A nanobody against a Rhodobacterales oxidoreductase

The target is an oxidoreductase from Rhodobacterales, possibly a single domain of the full protein. The site is a largely hydrophobic patch of helices and adjoining loops, bordered by arginines, and the binder is a 126-residue nanobody. All structures and binding outcomes here are predictions, with no measurements behind them.

Target sequence: MSLLIVDTLPEALAPDTALAAIDLGAPELRIAFPAFSDGRGFSLASILRRAGYAGRLIASGDLIPDQYRMALRAGFDAVEVSADKAARCNWEGWLARNPLPAQSYQSRLRATA

Starting nanobody: QVQLQESGGGLVQAGGSLRLSCAASGSIDDIDAMGWYRQAPGKEREFVAGIAADIFTEYADSVKGRFTISRDNAKNTVYLQMNSLKPEDTAVYYCAVIDLKAFVKGSGGPENVDYWGQGTQVTVSS

Predicted starting complex, target first:
């Protein structure tokens, strides 16, 4: 799982997006995290993975470093934060002290076999 | 194998409310999506409402704003709160376990149901 740092957050699916509106054929999907205390995005990612979504999942928005492992367990391939958020939370410093697997969700599933 | 037991049906006047309950038992570990379907006399069974992970809900257009689905995971029980009932809501209501892939794709037809309940009658008089 990787960290993406951007100047402006791209458009992302709201964490309460109607499931029927989600394009499961898309090669990647972004799920918005409007606040770090909002856990709905983790639930949405888990549901998509259990339903067989094989594309890339990106957790995008107001995430803190403590949530990096939660995002990994929910099936995300990346966390995406603004440059301002990354600096305020010292995201890069945290990752230097807490290295995690860089492998995709699909690679992690095969590794447990 | 899953068993579904519905309750809460009955006779109510138009504008009234009912709450349906459905308890799931048996092989419940993999129940990810549950919902309600209804069949009026002379009509095909149609989707009413569904829920996954306690929070991801879908509703048929005809019931949006009037019906609310919820789930108590500790009891594996799903509820349908039906408000502002109309004579057109008269039907047998069936609890269902819905295939998660179909539910996520918005394919809520009865062909994508893994398990059915026996049904409970709801009659709305004018």

Numbering is sequential along each chain and follows no antibody scheme. In the starting model, the nanobody's binding loops CDR2 and CDR3 cover the patch, while Asp32 in CDR1 forms a salt bridge with target Arg50. Every mutation is in the nanobody, and each variant is built on and compared with the baseline, the best design so far.

Variant 1. With tyrosine in place of Asp32 and asparagine in place of Phe56, predicted affinity decreases sharply. In the baseline, Phe56 of CDR2 lies against target Leu19, Ser43, Leu44 and Ile47, a mostly nonpolar surface ill suited to a small amide. Tyrosine also lacks the charge for the salt bridge to target Arg50. The variant cannot be placed reliably on the target, and either mutation could be responsible.

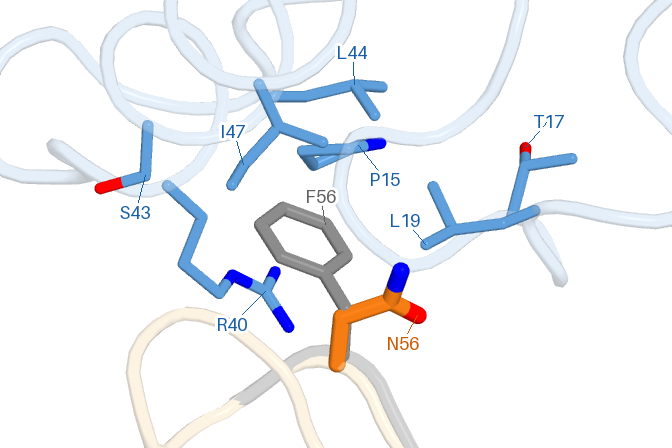
Asparagine in place of Phe56, overlaid on the baseline pose near target Leu19, Leu44 and Ile47, with the old side chain gray, the new one orange and target residues blue. Dashes in these pictures mark polar contacts in a single prediction; the text counts only contacts that most of the models share.

Variant 2. Glutamine in place of Val104 greatly worsens predicted affinity. This CDR3 valine sits among target Leu19, Leu24 and Ala51, and the model finds no dependable binding mode after the change. A likely reason is that glutamine's amide must shed water to enter a site whose side chains offer no hydrogen bonds in return.

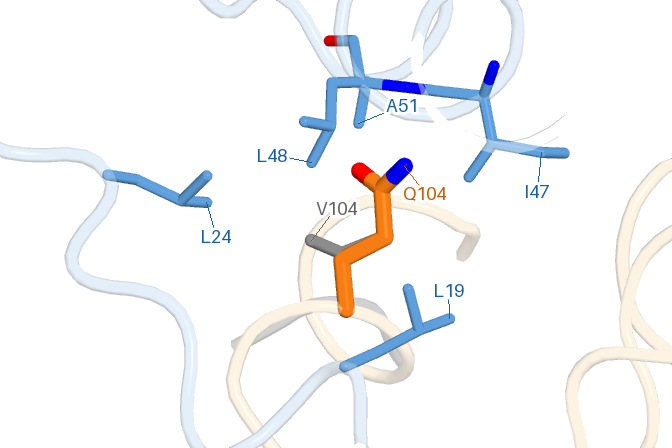
Glutamine in place of Val104, overlaid on the baseline pose near target Leu19, Leu24 and Ala51.

Variant 3. The form with arginine in place of Ala53 and leucine in place of Gly106 is predicted to perform worse than the baseline. Ala53 in CDR2 rests against target Ile47, while Gly106 in CDR3 only grazes target Ala20. The new contacts are uncertain. Arginine may bring unwelcome bulk and charge near target Arg50, or leucine may restrict a loop that glycine keeps flexible.

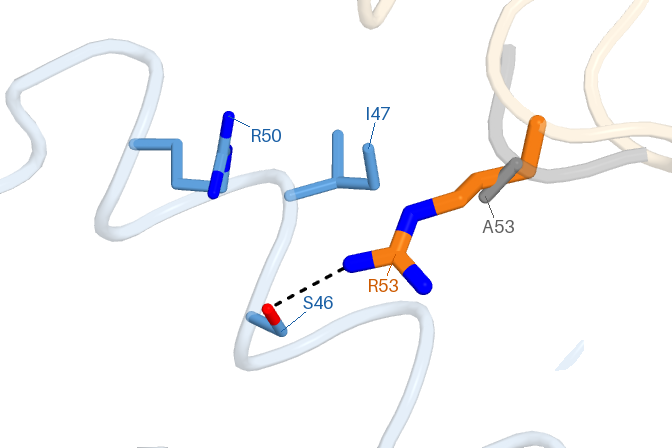
Arginine in place of Ala53, with target Ser46, Ile47 and Arg50.

Variant 4. With asparagine in place of Asp30, arginine in place of both Phe56 and Leu100, and isoleucine in place of Phe103, predicted affinity falls steeply. Asp30 has no lasting target contact, but in CDR3 Leu100 meets target Arg50 and Ala51, and Phe103 meets target Leu19. No trustworthy complex emerges. Placing positive charges on a hydrophobic patch bordered by arginines is a plausible cause, although the individual effects are unresolved.

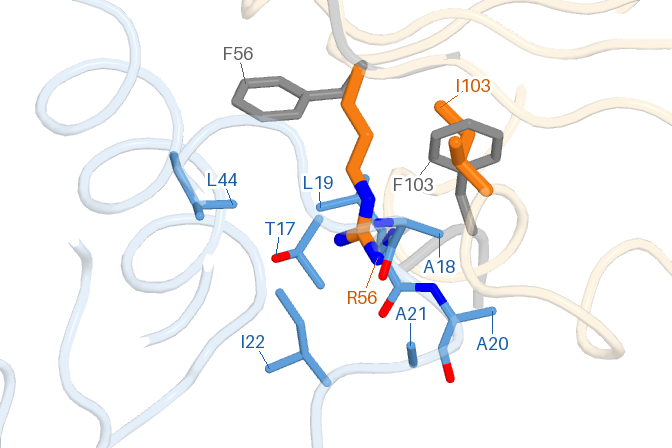
Arginine in place of Phe56 and isoleucine in place of Phe103, overlaid on the baseline pose near target Leu19, Ile22 and Leu44.

Variant 5. Tryptophan in place of both Ala53 and Glu58, leucine in place of Lys101 and phenylalanine in place of Lys105 together make predicted affinity much worse. In the baseline, Glu58 hydrogen-bonds to the target backbone at Leu19 and Ala20, Lys101 leans on target Ala51, and Lys105 sits at the margin. The variant's orientation is unresolved. Added hydrophobicity is evidently not enough, and tryptophan may be too large for the space Ala53 occupies beside target Ile47.

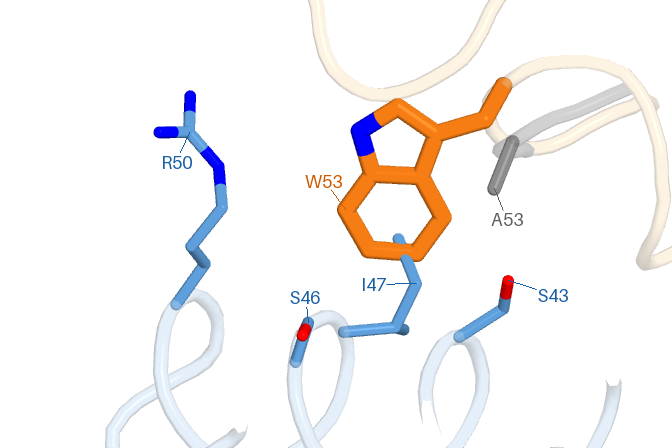
Tryptophan in place of Ala53, overlaid on the baseline pose near target Ser43, Ile47 and Arg50.

Variant 6. The form with phenylalanine in place of Leu100 and tryptophan in place of Lys101 performs far worse than the baseline in prediction. Both original residues touch target Ala51, and Leu100 also touches target Arg50. Two adjacent aromatic rings may crowd this end of the helix, but without a credible model of the complex, neither can be singled out.

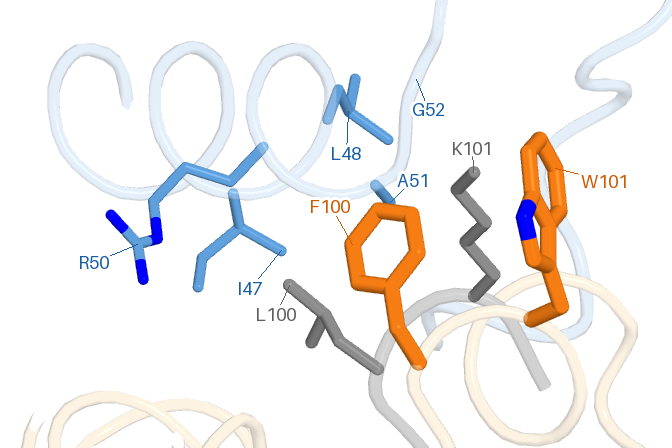
Phenylalanine in place of Leu100 and tryptophan in place of Lys101, overlaid on the baseline pose near target Ile47, Arg50 and Ala51.

Variant 7. With threonine in place of Ile55, glycine in place of Phe56, serine in place of Leu100 and arginine in place of Gly106, predicted affinity decreases greatly. Ile55 in CDR2 originally lies along target Arg40, next to the broad contact made by Phe56. The first three mutations strip nonpolar surface from both CDR2 and CDR3, which probably explains why no convincing binding mode remains.

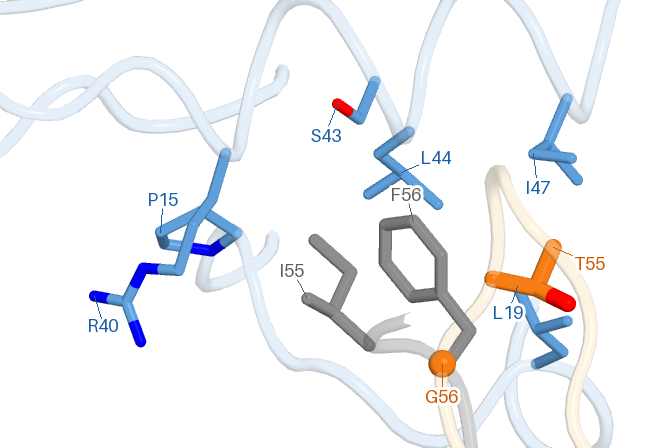
Threonine in place of Ile55 and glycine in place of Phe56, overlaid on the baseline pose near target Leu19, Arg40, Leu44 and Ile47.

Variant 8. Arginine in place of Ile55 and glutamate in place of Leu100 worsen predicted affinity by a wide margin. The original residues lie against target Arg40 and Arg50, respectively, and the variant's placement is uncertain. The new arginine could be repelled by target Arg40. Glutamate could in principle pair with target Arg50, but it gives up leucine's hydrophobic contact, and nanobody Asp32 already supplies a countercharge.

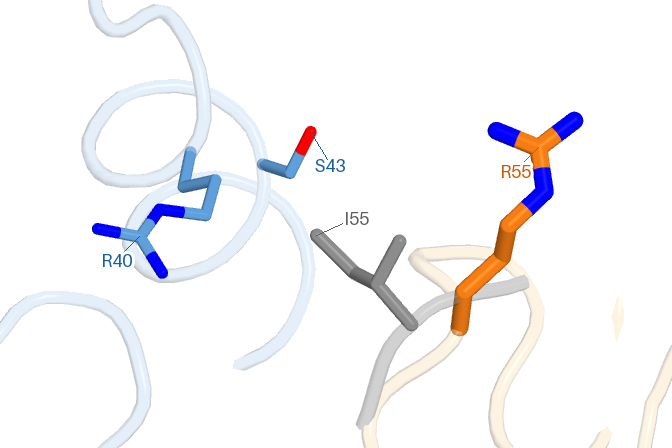
Arginine in place of Ile55, overlaid on the baseline pose near target Arg40 and Ser43.

Variant 9. The form with isoleucine in place of Lys105 is expected to bind less well than the baseline. The lysine only brushes target Ala20 and Leu24, yet the model no longer settles on a reliable complex. These slight contacts do not explain the loss. An effect on the shape or solvation of CDR3 is possible.

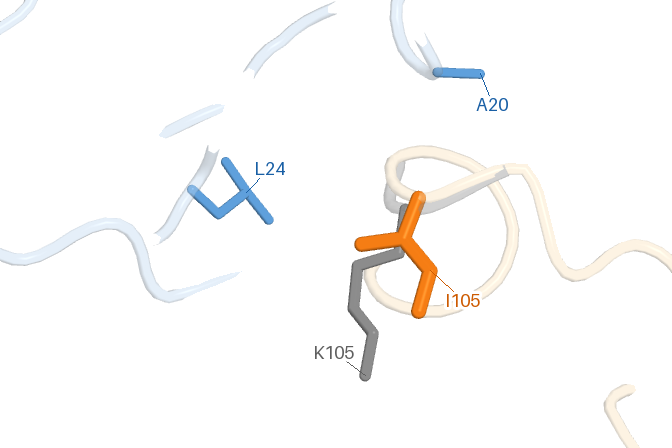
Isoleucine in place of Lys105, with target Ala20 and Leu24.

Variant 10. With leucine in place of both Ala53 and Lys101, predicted affinity drops sharply. The original residues contact target Ile47 and Ala51, respectively, and the new contacts cannot be established. Leucine may overfill position 53, or position 101 may need lysine's flexible chain and charged tip. Neither position has been changed alone, so both explanations are tentative.

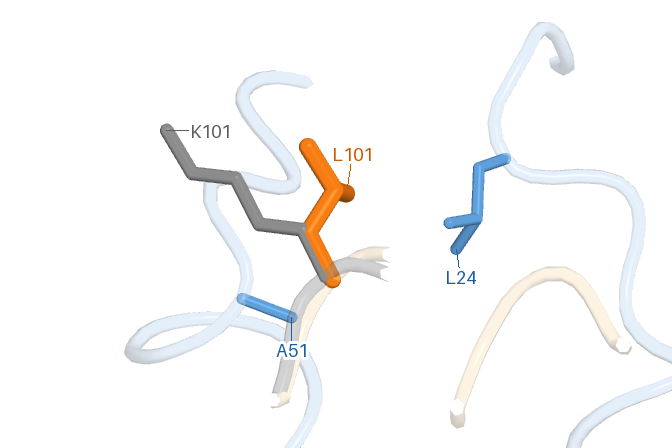
Leucine in place of Lys101, overlaid on the baseline pose near target Leu24 and Ala51.

Variant 11. Valine in place of Ala52, leucine in place of Ile55, tyrosine in place of Phe103 and methionine in place of Val104 together improve predicted affinity. In CDR2, Val52 presses against target Leu19 and Ile47, where alanine only skimmed Ile47. Met104 keeps target Leu19 and Leu24 and trades Ala51 for Ile47, while nanobody Asp32 fits more closely against target Arg50.

The other contacts loosen: Leu55 gives up packing against target Arg40 and just reaches Ser43, and Tyr103 touches target Leu19 only lightly. Better filling of the hydrophobic center may outweigh these losses, though no single mutation can be credited. All four are carried into the new baseline.

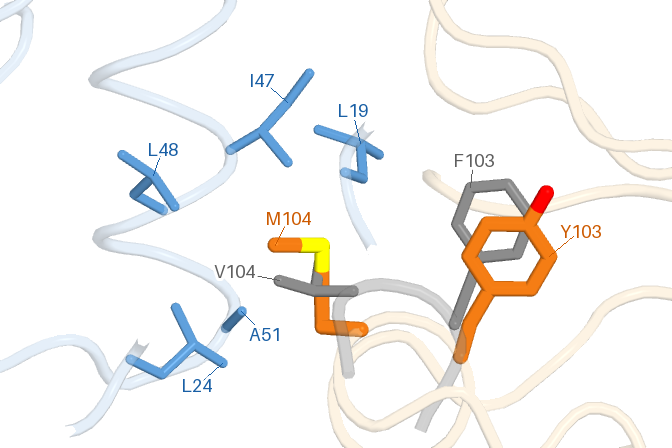
Tyrosine in place of Phe103 and methionine in place of Val104, with target Leu19, Leu24, Ile47 and Ala51.

Variant 12. The form with leucine in place of Phe56 and glycine in place of Glu58 is predicted to outperform the baseline. Leu56 retains target Leu44 and Ile47 and exchanges Leu19 for Ile22. Position 58 has no steady contact immediately before or after the change. Nearby, Leu55 settles against target Ser43 and Leu44, and nanobody Thr57 gains a backbone-to-backbone hydrogen bond with target Leu19.

Some packing is lost, between Asp32 and target Arg50, Val52 and target Leu19, and Met104 and target Leu24. The smaller side chains may let CDR2 seat more closely, and both mutations are retained.

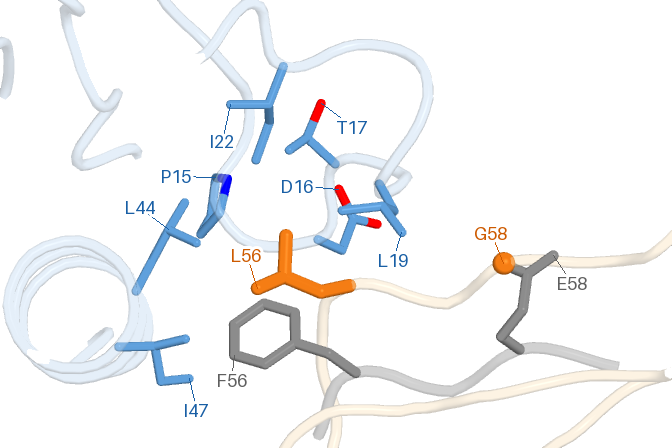
Leucine in place of Phe56 and glycine in place of Glu58, with target Leu19, Ile22, Leu44 and Ile47.

Variant 13. With leucine in place of Val52, asparagine in place of Leu55, lysine in place of Leu100 and aspartate in place of Tyr103, predicted affinity decreases steeply. The baseline residues all make packing contacts, together spanning the site from target Leu19 to Ala51. Three become polar or charged, and the fourth grows beside target Ile47. Any of these changes could account for the lack of a well-defined complex.

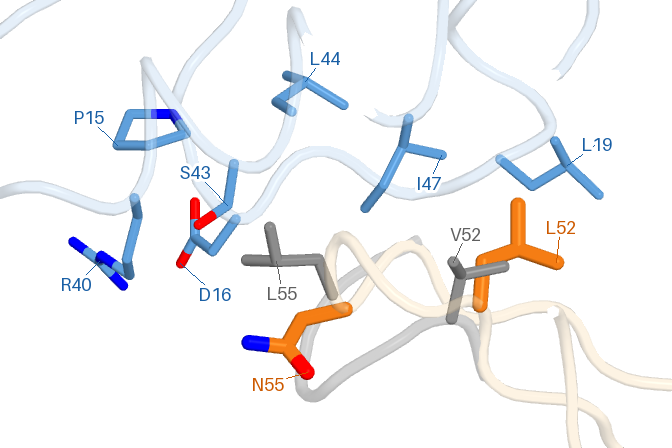
Leucine in place of Val52 and asparagine in place of Leu55, overlaid on the baseline pose near target Leu19, Arg40, Leu44 and Ile47.

Variant 14. Valine in place of Leu55, phenylalanine in place of Leu56, histidine in place of Thr57 and isoleucine in place of Lys101 greatly worsen predicted affinity. The mutations alter the CDR2 stretch that covers target Leu44 and bonds to the backbone of target Leu19, along with the lysine beside target Ala51. The resulting arrangement is uncertain. Since the CDR2 replacements include two hydrophobic residues, shape may matter here as much as polarity.

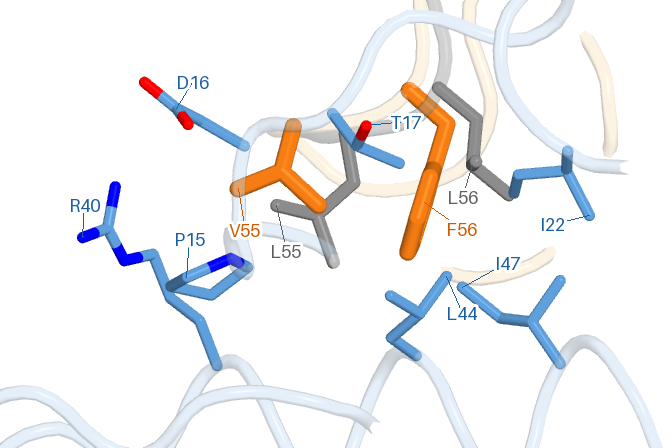
Valine in place of Leu55 and phenylalanine in place of Leu56, overlaid on the baseline pose near target Ile22, Arg40, Leu44 and Ile47.

Variant 15. The form with phenylalanine in place of Leu100 performs better than the baseline in prediction. The ring keeps leucine's contacts with target Arg50 and Ala51 and extends to Ile47, probably because its broad face covers more of the helix. Leu56 also gains contact with target Leu19, and Met104 regains target Ile47. Phe100 joins the baseline. Its benefit here casts suspicion on Trp101 in variant 6, although the surrounding sequence differs.

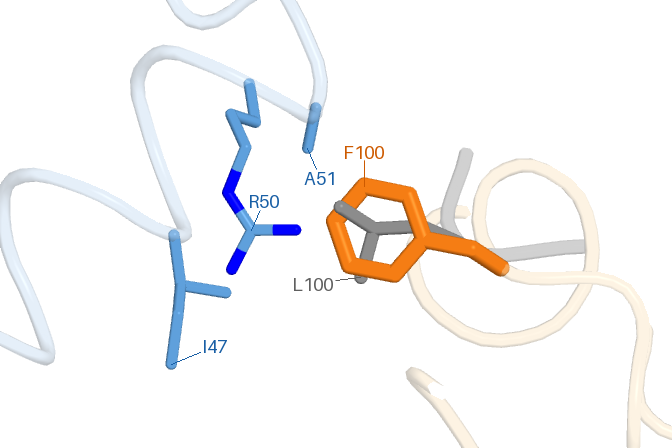
Phenylalanine in place of Leu100, with target Ile47, Arg50 and Ala51.

Variant 16. With tryptophan in place of Leu55 and tyrosine in place of Thr57, predicted affinity is greatly reduced. Leu55 fits against target Arg40, Ser43 and Leu44, while Thr57 bonds to target Leu19 through its backbone. Tyrosine could make the same bond, but two large rings may hold the loop too far from the target. No reliable structure is available to check this.

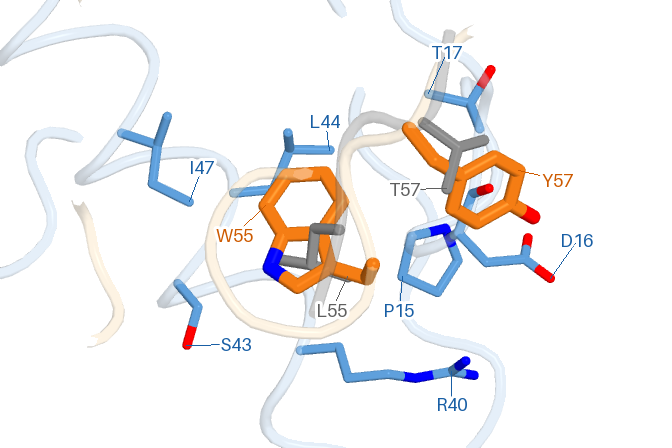
Tryptophan in place of Leu55 and tyrosine in place of Thr57, overlaid on the baseline pose near target Arg40, Ser43 and Leu44.

Variant 17. Isoleucine in place of Leu55 and phenylalanine in place of Leu56 make predicted affinity much worse. The two leucines jointly cover target Leu19, Arg40, Ser43, Leu44 and Ile47, and the variant has no secure position on the target. Both mutations restore starting residues, which suggests that what fits in CDR2 depends on the changes accumulated around it.

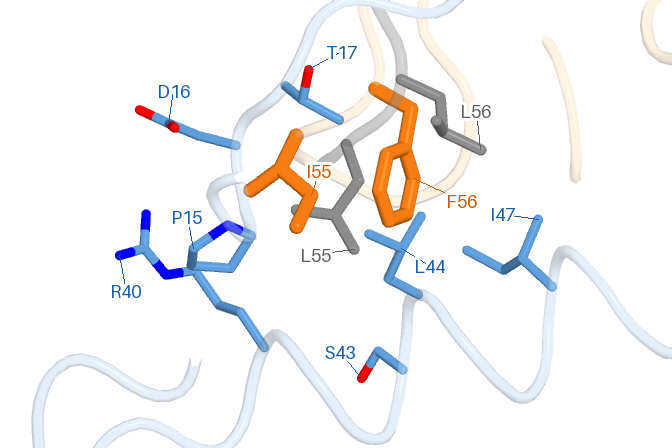
Isoleucine in place of Leu55 and phenylalanine in place of Leu56, overlaid on the baseline pose near target Arg40, Leu44 and Ile47.

Variant 18. The form with isoleucine in place of Leu55 alone is predicted to perform worse than the baseline. Isoleucine keeps target Arg40, Ser43 and Leu44 and adds Ile47. In CDR1, however, Asp32 loses its salt bridge to target Arg50, which Ile31 now touches. Branching closer to the backbone may shift the nanobody enough to cost that charge pair. The loss is smaller than in variant 17, implying that Phe56 adds a penalty there.

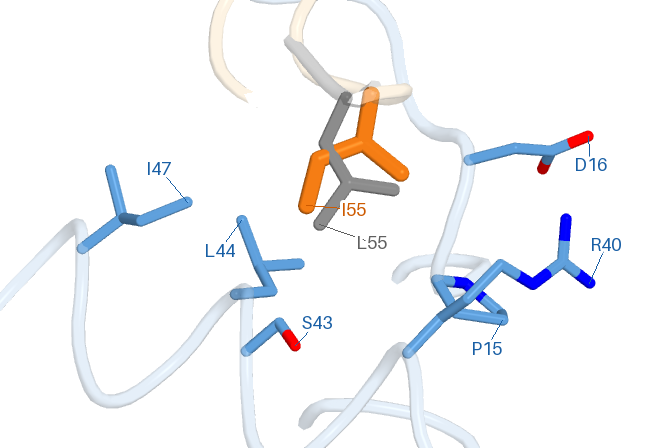
Isoleucine in place of Leu55, with target Arg40, Ser43, Leu44 and Ile47.

Variant 19. With glutamate in place of Asp32 and asparagine in place of Tyr103, predicted affinity decreases sharply. Glutamate keeps the negative charge, but its extra length may misalign the salt bridge to target Arg50. Asparagine removes the ring that rests on target Leu19. The complex is poorly defined, and the two effects cannot be separated.

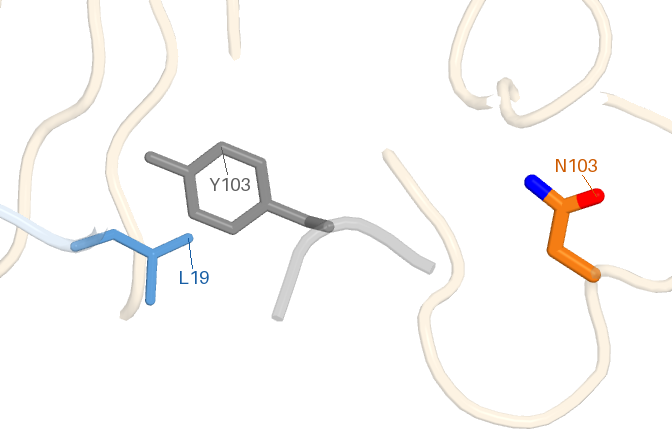
Asparagine in place of Tyr103, overlaid on the baseline pose near target Leu19.

The best design overall is variant 15, which has a confidently modelled interface and is predicted to bind far better than the starting nanobody. It carries Val52, Leu55, Leu56, Gly58, Phe100, Tyr103 and Met104.

Final sequence: QVQLQESGGGLVQAGGSLRLSCAASGSIDDIDAMGWYRQAPGKEREFVAGIVADLLTGYADSVKGRFTISRDNAKNTVYLQMNSLKPEDTAVYYCAVIDFKAYMKGSGGPENVDYWGQGTQVTVSS

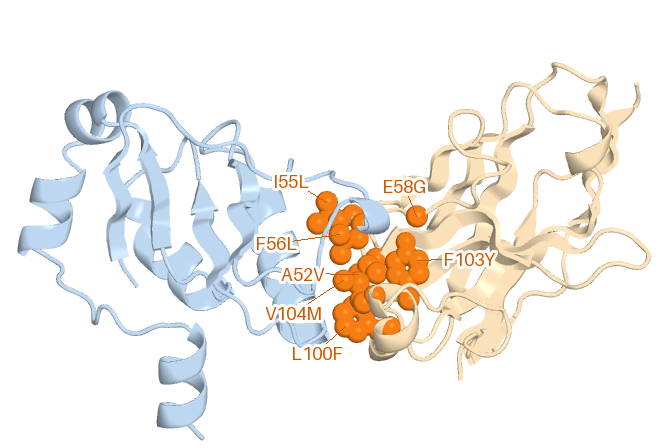
The whole final complex, with the target pale blue, the nanobody pale orange and side chains that differ from the start shown as orange spheres.

The predictions favor a closely fitted hydrophobic surface centered on target Leu19 and Ile47. In CDR2, this means valine at 52 against target Ile47 and leucines at 55 and 56 around target Leu44, with the backbone of Thr57 bonded to target Leu19. In CDR3, it means phenylalanine at 100 across target Ile47, Arg50 and Ala51, an aromatic ring at 103 on target Leu19, and a nonpolar residue such as methionine at 104. At the edge, nanobody Asp32 pairs with the charge of target Arg50, while Lys101 hydrogen-bonds to that arginine's backbone and rests on target Ala51.

The predictions disfavor polar or charged residues at nanobody positions 55, 56, 100 and 104, larger residues at 53, and hydrophobic replacements for Lys101 or Lys105. Much of this evidence comes from combined mutations. The firmest single-mutation guidance, each in the baseline where it is tested, is to prefer phenylalanine to leucine at 100 and leucine to isoleucine at 55, and to avoid glutamine at 104 and isoleucine at 105.